Fitting an antibody to a DUF4440 domain-containing protein

A glutamate on a surface loop stood out at this site on the target, a DUF4440 domain-containing protein from Xaviernesmea. The starting antibody Fv surrounded it with heavy-chain serine, arginine, lysine and leucine side chains. Every structure and effect described here came from computer prediction of the interface, not from measurement.

Target sequence: MVALRAASAAPVQDLDHLRLLEERLHQPAIRANAEAVAALLAEDFVEIGSSGRVYQRDEIIAAMADEATMRPRAPVEAWDYQLRALAPGEAQLLYRTGERIDGALSKIRLRSSLWGWIDGRWQMRFHQGTPEACHGER

Starting antibody: VH: QVQLQQSGPELVKPGASVKISCKASGYTFTRSYMSWVKQRPGEGPEWIGRINPGVGLTSSTGKFKDKATLTADKSSNTAYIHLSSLTSEDSAVYFCARRKLDRGFLYWGQGTTLTVSS VL: DIQMTQSPASLSASVGEAVTITCRLSENVSSFLAWYQQKQGKSPQLLVYRGSNLLEGVPSRFSGSGSGTQFSLKINSLQPEDFGTYYCQHFYGAPYTFGGGTKLEIK

A model of the two together, with the target as the first chain:
């Protein structure tokens, strides 16, 4: 496994770069473009959605394309990004998202994404969104 | 170099079961789907289903839901298709095939001929 | 399931001629369609991926075109080694349906 230690194989994990790639998947225009979405997802991509449903790569590509036939989503705001460098060519992003509706931030989700350096580019291998804990009870 | 090596031909009686293997090498077995494809003589290929060996998730067509069970053994890098309650309609060549992103099935096993005969 | 209609079902042509095979789909698959060649007794071999991309090592006389619900495979200047059966297949979500095939015979 010399390739795992080769200096030319994987770039240093860069929070700003990975955040940029992550946020492309938040953009309605990108989500509507099946080829653009496919380029960001690894072969073995798996997502656990906030509803608890498990999606495989093809299902996510198709689901995002179906959004284009629906009413536009409220813009997604994302903040509190943290990068965990797990291994050469492997990184985890942790962050929060929310939707601003009538000036109020709602539908807060805690997000975890795993990115791998595969075939000369970063590709997402895993994504999970979890609804935030109930307010006022804590 | 990616290779998919399948088990040899099978001659079985109606009502029996059979398990066909596909041993993978040249790539990380647990990071790619493995698909199975059926092809009857004189007919086009028919996709049966796939398995993600890393997490054990499978999907298959409704036609094969009760006919085929897909499994994988990570320790031997081997995928399997188990076919049950065999009839003459199950006589076919069965291929394992590996998808390479959105390029379709770039890598194929050599095929395993199954003959169901009384 | 996405239905796929491949035409013609069979085709005879002379060496040096150009032929075109078409694949029509019941649903839009964007560019997620591949073309395969299959020789008798062998597994299918990928020729064209994502509608129009020629796999490395495939002769340049092969070309793919189309998107959405209609795709074509063209072979210019047909050679003796090009006979066999050709299949289209989509990858826009399971199940990954194949076309019925086009058997190409050399006159």

Numbering is sequential along each chain. The glutamate was target E43, and it was met by heavy-chain S32, R98, K100 and L101. Heavy-chain Y33 and L57 rested against target Q56 on a strand, while the light chain reached helical target residues including E35 and D58. Each step was built on the best design so far, the current lead, and compared with it.

1. The heavy chain received K to R at position 100 and L to G at position 101, and the variant underperformed badly in silico. In the lead, these CDR-H3 residues both engaged target E43: K100 formed salt bridges with it and with target D119, while L101 lay against it and offered a backbone hydrogen bond. The variant could not be placed reliably on the target. Arginine preserves the charge, so added flexibility from glycine was a possible cause, though the substitutions were not tested separately.

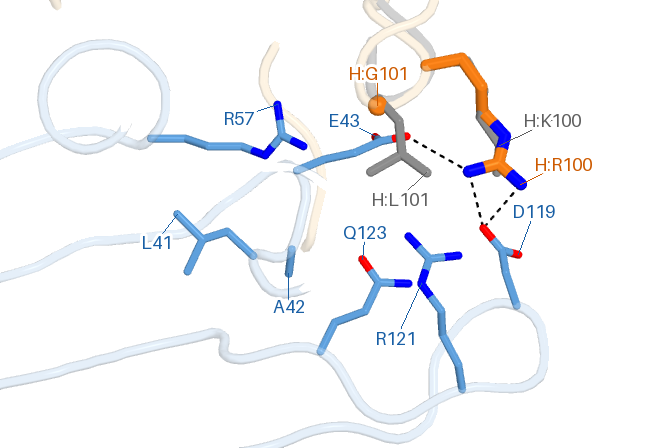
Heavy-chain K to R at position 100 and L to G at position 101 near target E43, R57 and D119, with old side chains gray, new ones orange and target residues blue. Only one of the repeated predictions is pictured each time, with dashes for its possible hydrogen bonds; a bond that most other predictions lack is treated as absent in the text.

2. Heavy-chain P to A at position 53, paired with L to G at position 101, was strongly disfavored by the calculation. P53, in CDR-H2, had made no lasting contact with the target, and again no dependable pose emerged. The glycine shared with step 1 suggested that the starting antibody relied on L101 to seat CDR-H3 against target E43.

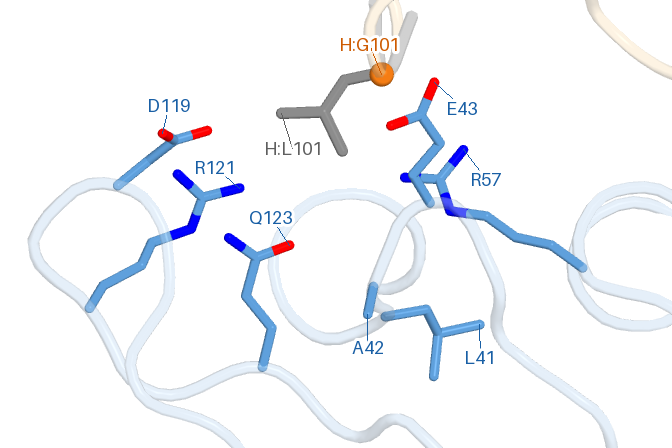
Heavy-chain L to G at position 101, with target L41, E43 and R57 nearby.

3. With Y to V at position 33 and K to R at position 100, both in the heavy chain, the design outperformed the current lead in silico. In CDR-H1, Y33 had packed against target Q56 and hydrogen-bonded to it, whereas the smaller valine only grazed target E43 and D44. Heavy-chain R50 took up a hydrogen bond to Q56, and heavy-chain N52 gained one to the backbone of D44, perhaps because removing the ring let CDR-H2 settle closer. R100 kept the salt bridges to target E43 and D119. Neither substitution could be credited alone, and both were carried forward.

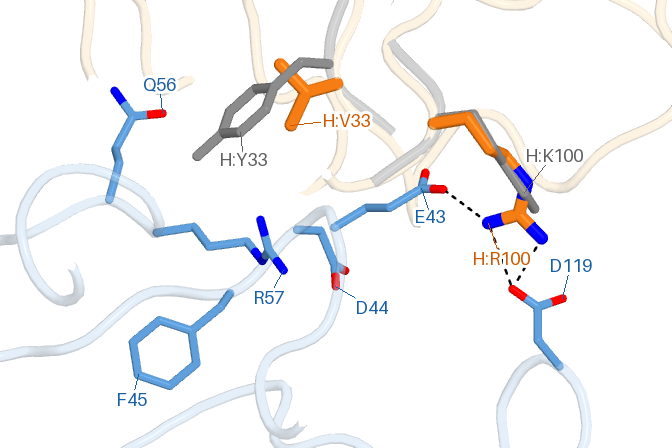
Heavy-chain Y to V at position 33 and K to R at position 100, among target E43, D44, Q56 and D119.

4. Heavy-chain V to P at position 33 and R to G at position 99 were computed to be about neutral. Proline sat more fully against target E43 than valine had, and heavy-chain R100 also came to rest on it. Glycine removed a positive charge from beside target R57, which might have eased repulsion, but these changes brought no net gain and were not kept.

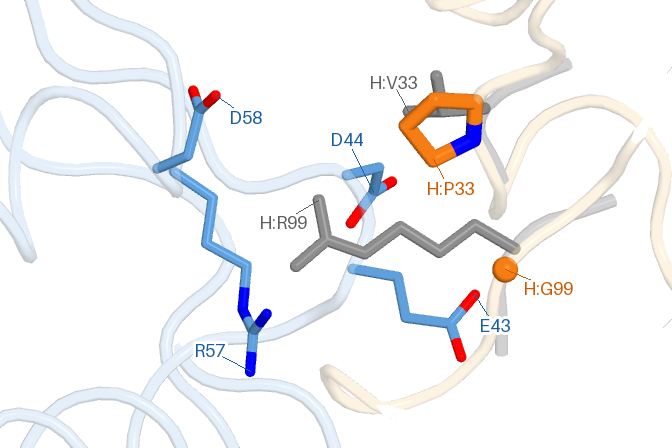
Heavy-chain V to P at position 33 and R to G at position 99, beside target E43, D44, R57 and D58.

5. In the light chain, S to Y at position 31 and F to Y at position 32 were computed to be highly unfavorable. S31 of CDR-L1 had hydrogen-bonded to target E35 through both backbone and side chain, and its replacement merely brushed that residue. F32 had covered target A34, E35 and A38, while Y32 packed only against A34 and bonded to its backbone. The added bulk probably spoiled a close fit along this helix.

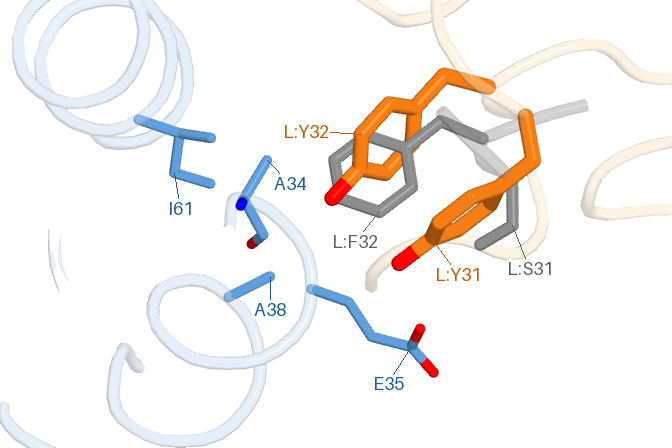
Light-chain S to Y at position 31 and F to Y at position 32, facing target A34, E35, A38 and I61.

6. Heavy-chain P to A at position 53 and light-chain P to H at position 95 were together favored by the calculation. Neither position, in CDR-H2 and CDR-L3 respectively, touched the target steadily before or after. Elsewhere, the salt bridge to target D58 passed from heavy-chain R50 to heavy-chain R99, and light-chain A94 traded a backbone hydrogen bond to D58 for packing against target E59. Proline restricts the backbone, so replacing one or both may have let the loops adjust. This variant became the current lead.

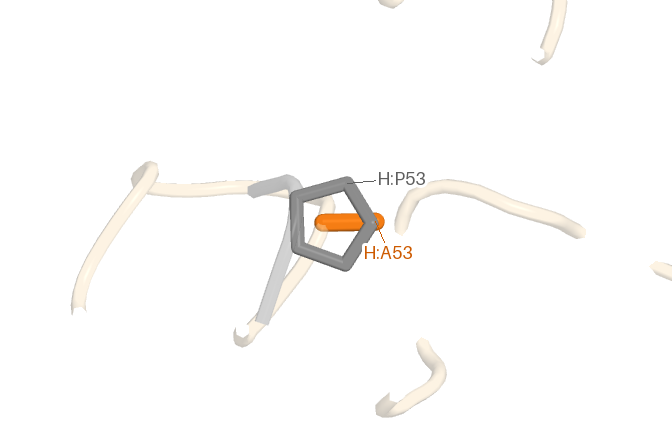
Heavy-chain P to A at position 53, with no target residue near enough to be drawn.

7. Heavy-chain R to K at position 100 and R to I at position 103 left the computed result essentially unchanged. Position 103 had no stable target contact in either form. The lysine did not maintain the salt bridges to target E43 and D119, and heavy-chain L101 lost its backbone bond to E43 while gaining contact with target R57. Either that packing compensated or the bridges mattered less than they appeared to. The lead was retained.

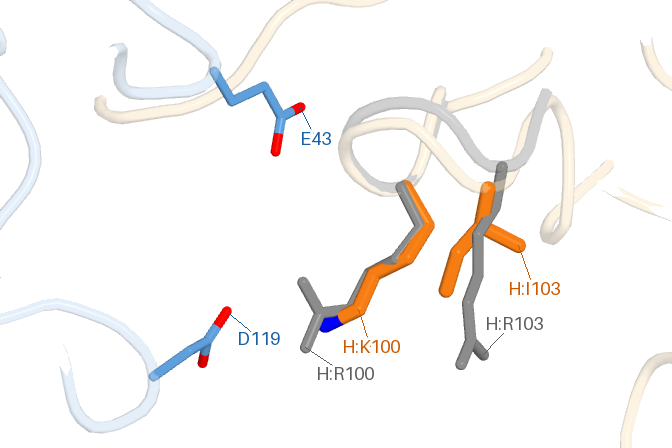
Heavy-chain R to K at position 100 and R to I at position 103, with target E43 and D119.

8. A variant with light-chain F to P at position 91 and Y to T at position 92 underperformed in silico. Position 91 of CDR-L3 only skimmed target D58 either way, but Y92 had leaned on target A62, and threonine made just glancing contact with target D58 and I61. Light-chain G93 gained a backbone hydrogen bond to D58, while light-chain A94 left target E59 and heavy-chain R100 lost its bridge to target E43. Reduced packing along the helix was a plausible reason for the decline.

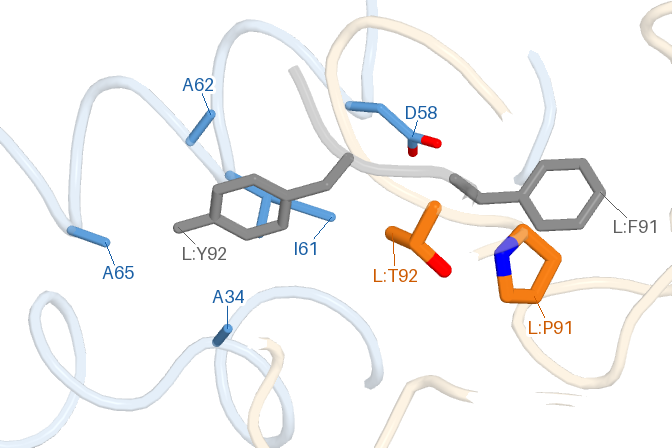
Light-chain F to P at position 91 and Y to T at position 92, alongside target D58, I61 and A62.

9. Heavy-chain L to N at position 57 and light-chain G to N at position 93 were heavily disfavored by the calculation. L57, in CDR-H2, had covered a hydrophobic patch formed by target V46 and V54, and G93 had shared a backbone-to-backbone hydrogen bond with target D58. The variant gave no trustworthy pose to inspect. A small polar amide is a poor partner for valines, although asparagine could also have altered the shape of CDR-L3.

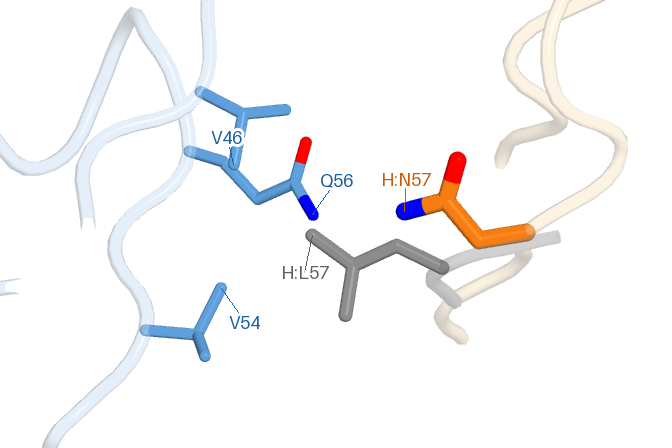
Heavy-chain L to N at position 57, next to target V46, V54 and Q56.

10. Heavy-chain L to G at position 101, this time with R to Y at position 103, roughly matched the current lead in silico and was not adopted. Glycine gave up the packing and backbone bond at target E43, heavy-chain R100 lost its bridge to the same residue, and Y103 found no steady partner. The contacts did not explain the contrast with steps 1 and 2. Tolerance for this glycine apparently depended on the surrounding sequence.

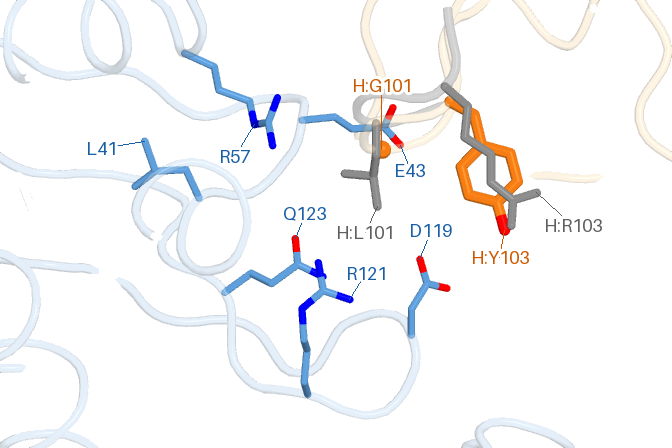
Heavy-chain L to G at position 101 and R to Y at position 103, near target E43, R57 and D119.

11. For heavy-chain L to Y at position 57 and T to S at position 58, the calculation showed little preference, so the lead stayed. Tyrosine covered target V46 and V54 as leucine had, and position 58 remained at the fringe of target Q56. Set beside step 9, this suggested that the valine patch accepted a sizeable nonpolar surface, whether aliphatic or aromatic.

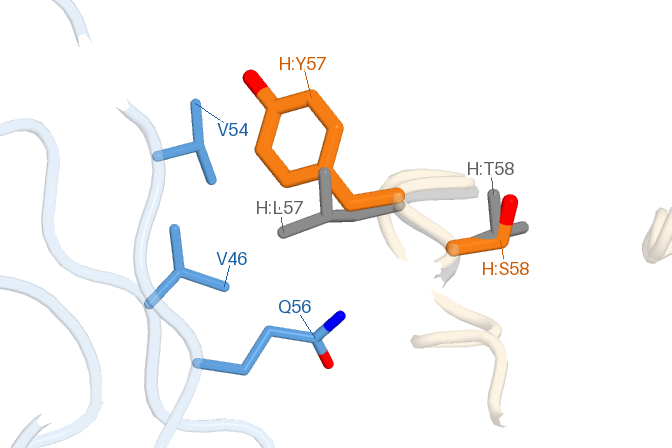
Heavy-chain L to Y at position 57 and T to S at position 58, opposite target V46, V54 and Q56.

12. Combining heavy-chain L to N at position 57 with R to H at position 99 was computed to be very unfavorable. No reliable complex was predicted. The substitutions removed both the leucine over target V46 and V54 and the arginine paired with target D58, for which a mostly uncharged histidine would be a weak stand-in. The echo of step 9 cast suspicion on N57 without isolating it.

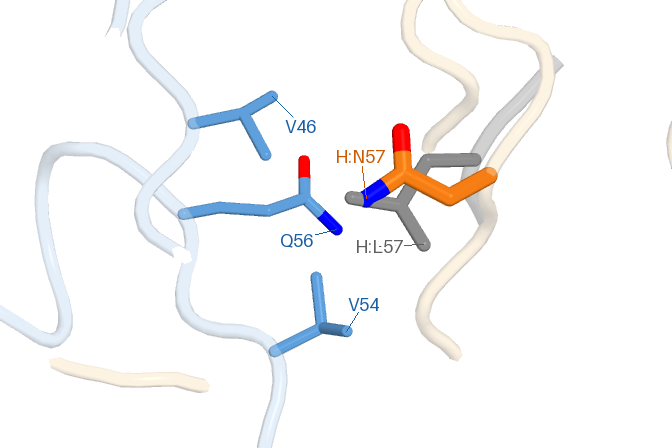
Heavy-chain L to N at position 57, overlaid on the earlier design's pose, with target V46, V54 and Q56.

13. Heavy-chain R to N at position 50 and light-chain G to S at position 93 came out about level with the current lead in silico. Asparagine preserved the hydrogen bond to target Q56, implying that position 50 did not need a charge here. Serine lost the backbone bond with target D58 and lightly touched D58, E59 and A62. Heavy-chain S32 also lost its bond to target E43, and light-chain Y96 its packing on D58, at no evident cost. Neither substitution was kept.

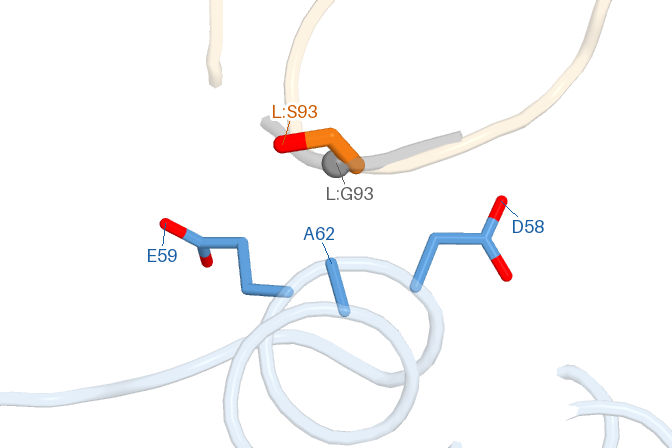
Light-chain G to S at position 93, beside target D58, E59 and A62.

14. After heavy-chain R to Y at position 31 and R to W at position 99, the design underperformed by a wide margin in silico. R31 had formed a salt bridge with target E90 while lying against target R125, and R99 had bridged to target D58 near target R57. The variant's placement was too uncertain to interpret. Despite their positive neighbors, one or both arginines may have been useful, or the aromatic rings may not have fitted.

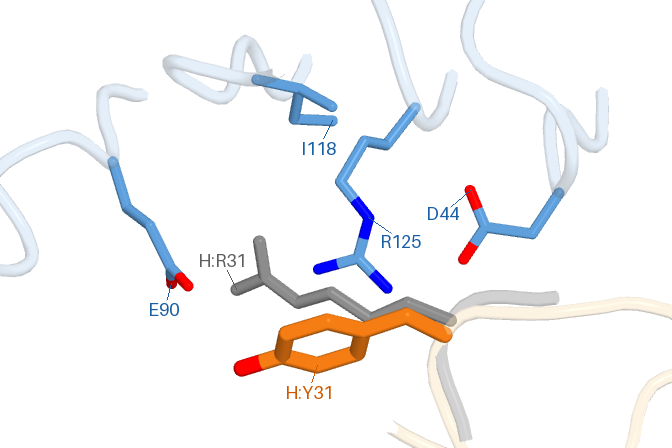
Heavy-chain R to Y at position 31, overlaid on the earlier design's pose, with target D44, E90, I118 and R125.

15. Heavy-chain N to R at position 52 and R to Y at position 100 were sharply disfavored by the calculation. R52 gave up asparagine's bond to the backbone of target D44, instead packing against D44 and bonding to target Q56, and Y100 lost the bridges to target E43 and D119. The antibody shifted, bringing heavy-chain T28 to target D119 and heavy-chain R31 to target I118. Heavy-chain S32 and L101 lost their hydrogen bonds to E43, and heavy-chain L57 slipped off target V46. Since step 7 had tolerated losing the same bridges, this wider displacement seemed the likelier cause.

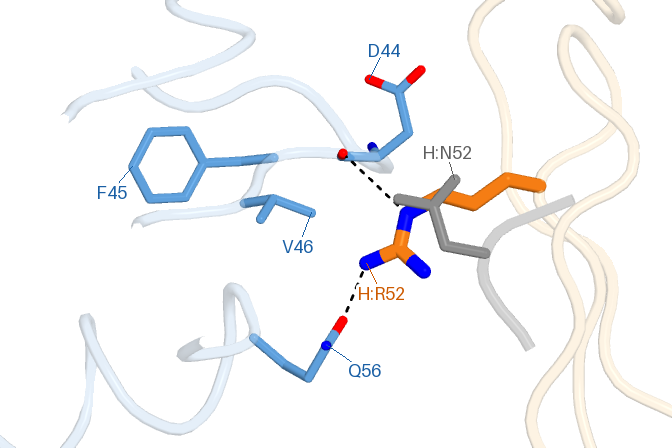
Heavy-chain N to R at position 52, near target D44, F45, V46 and Q56.

The best design was the lead from step 6, which far outperformed the starting antibody in silico. It carried heavy-chain Y to V at position 33, P to A at position 53 and K to R at position 100, plus light-chain P to H at position 95.

Final antibody: VH: QVQLQQSGPELVKPGASVKISCKASGYTFTRSVMSWVKQRPGEGPEWIGRINAGVGLTSSTGKFKDKATLTADKSSNTAYIHLSSLTSEDSAVYFCARRRLDRGFLYWGQGTTLTVSS VL: DIQMTQSPASLSASVGEAVTITCRLSENVSSFLAWYQQKQGKSPQLLVYRGSNLLEGVPSRFSGSGSGTQFSLKINSLQPEDFGTYYCQHFYGAHYTFGGGTKLEIK

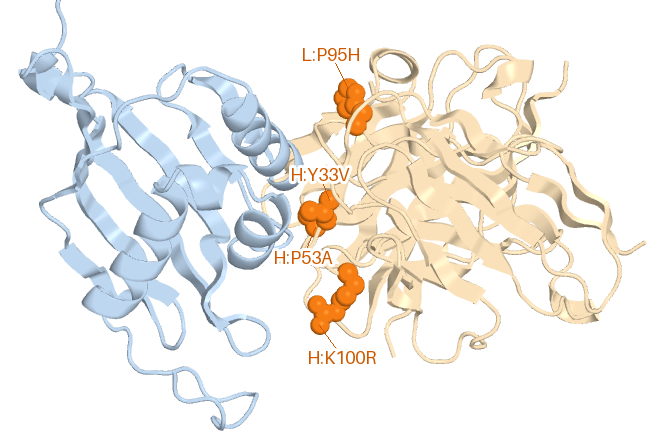
The whole final complex, with the target pale blue, the antibody pale orange and side chains that differ from the start as orange spheres.

For this target, the predictions favored a binder that met the acidic residues with positive charges and hydrogen-bond donors. Heavy-chain S32, R98, R100 and the backbone of L101 gathered around target E43, although some of those contacts could be spared. Heavy-chain R31 and R99 paired with target E90 and D58, heavy-chain N52 bonded to the backbone of target D44, and either arginine or asparagine at heavy-chain position 50 served target Q56.

The favored designs also placed a large, mostly nonpolar side chain at heavy-chain position 57, over target V46 and V54. Along the helices, they used a small polar light-chain S31 at target E35, with aromatic light-chain F32, Y92 and Y96 against target A34, A62 and D58 respectively. The computed gains came in pairs: a compact residue at heavy-chain position 33 with arginine at 100, and replacement of the prolines at heavy-chain position 53 and light-chain position 95.

The predictions argued against variants with asparagine at heavy-chain position 57, tyrosines at both light-chain positions 31 and 32, or loss of both rings at light-chain positions 91 and 92. In the heavy chain, they also disfavored aromatics replacing R31 and R99 together, and arginine at position 52 combined with tyrosine at 100. Glycine at heavy-chain position 101 was a risk, tolerated only in the improved lead alongside tyrosine at 103.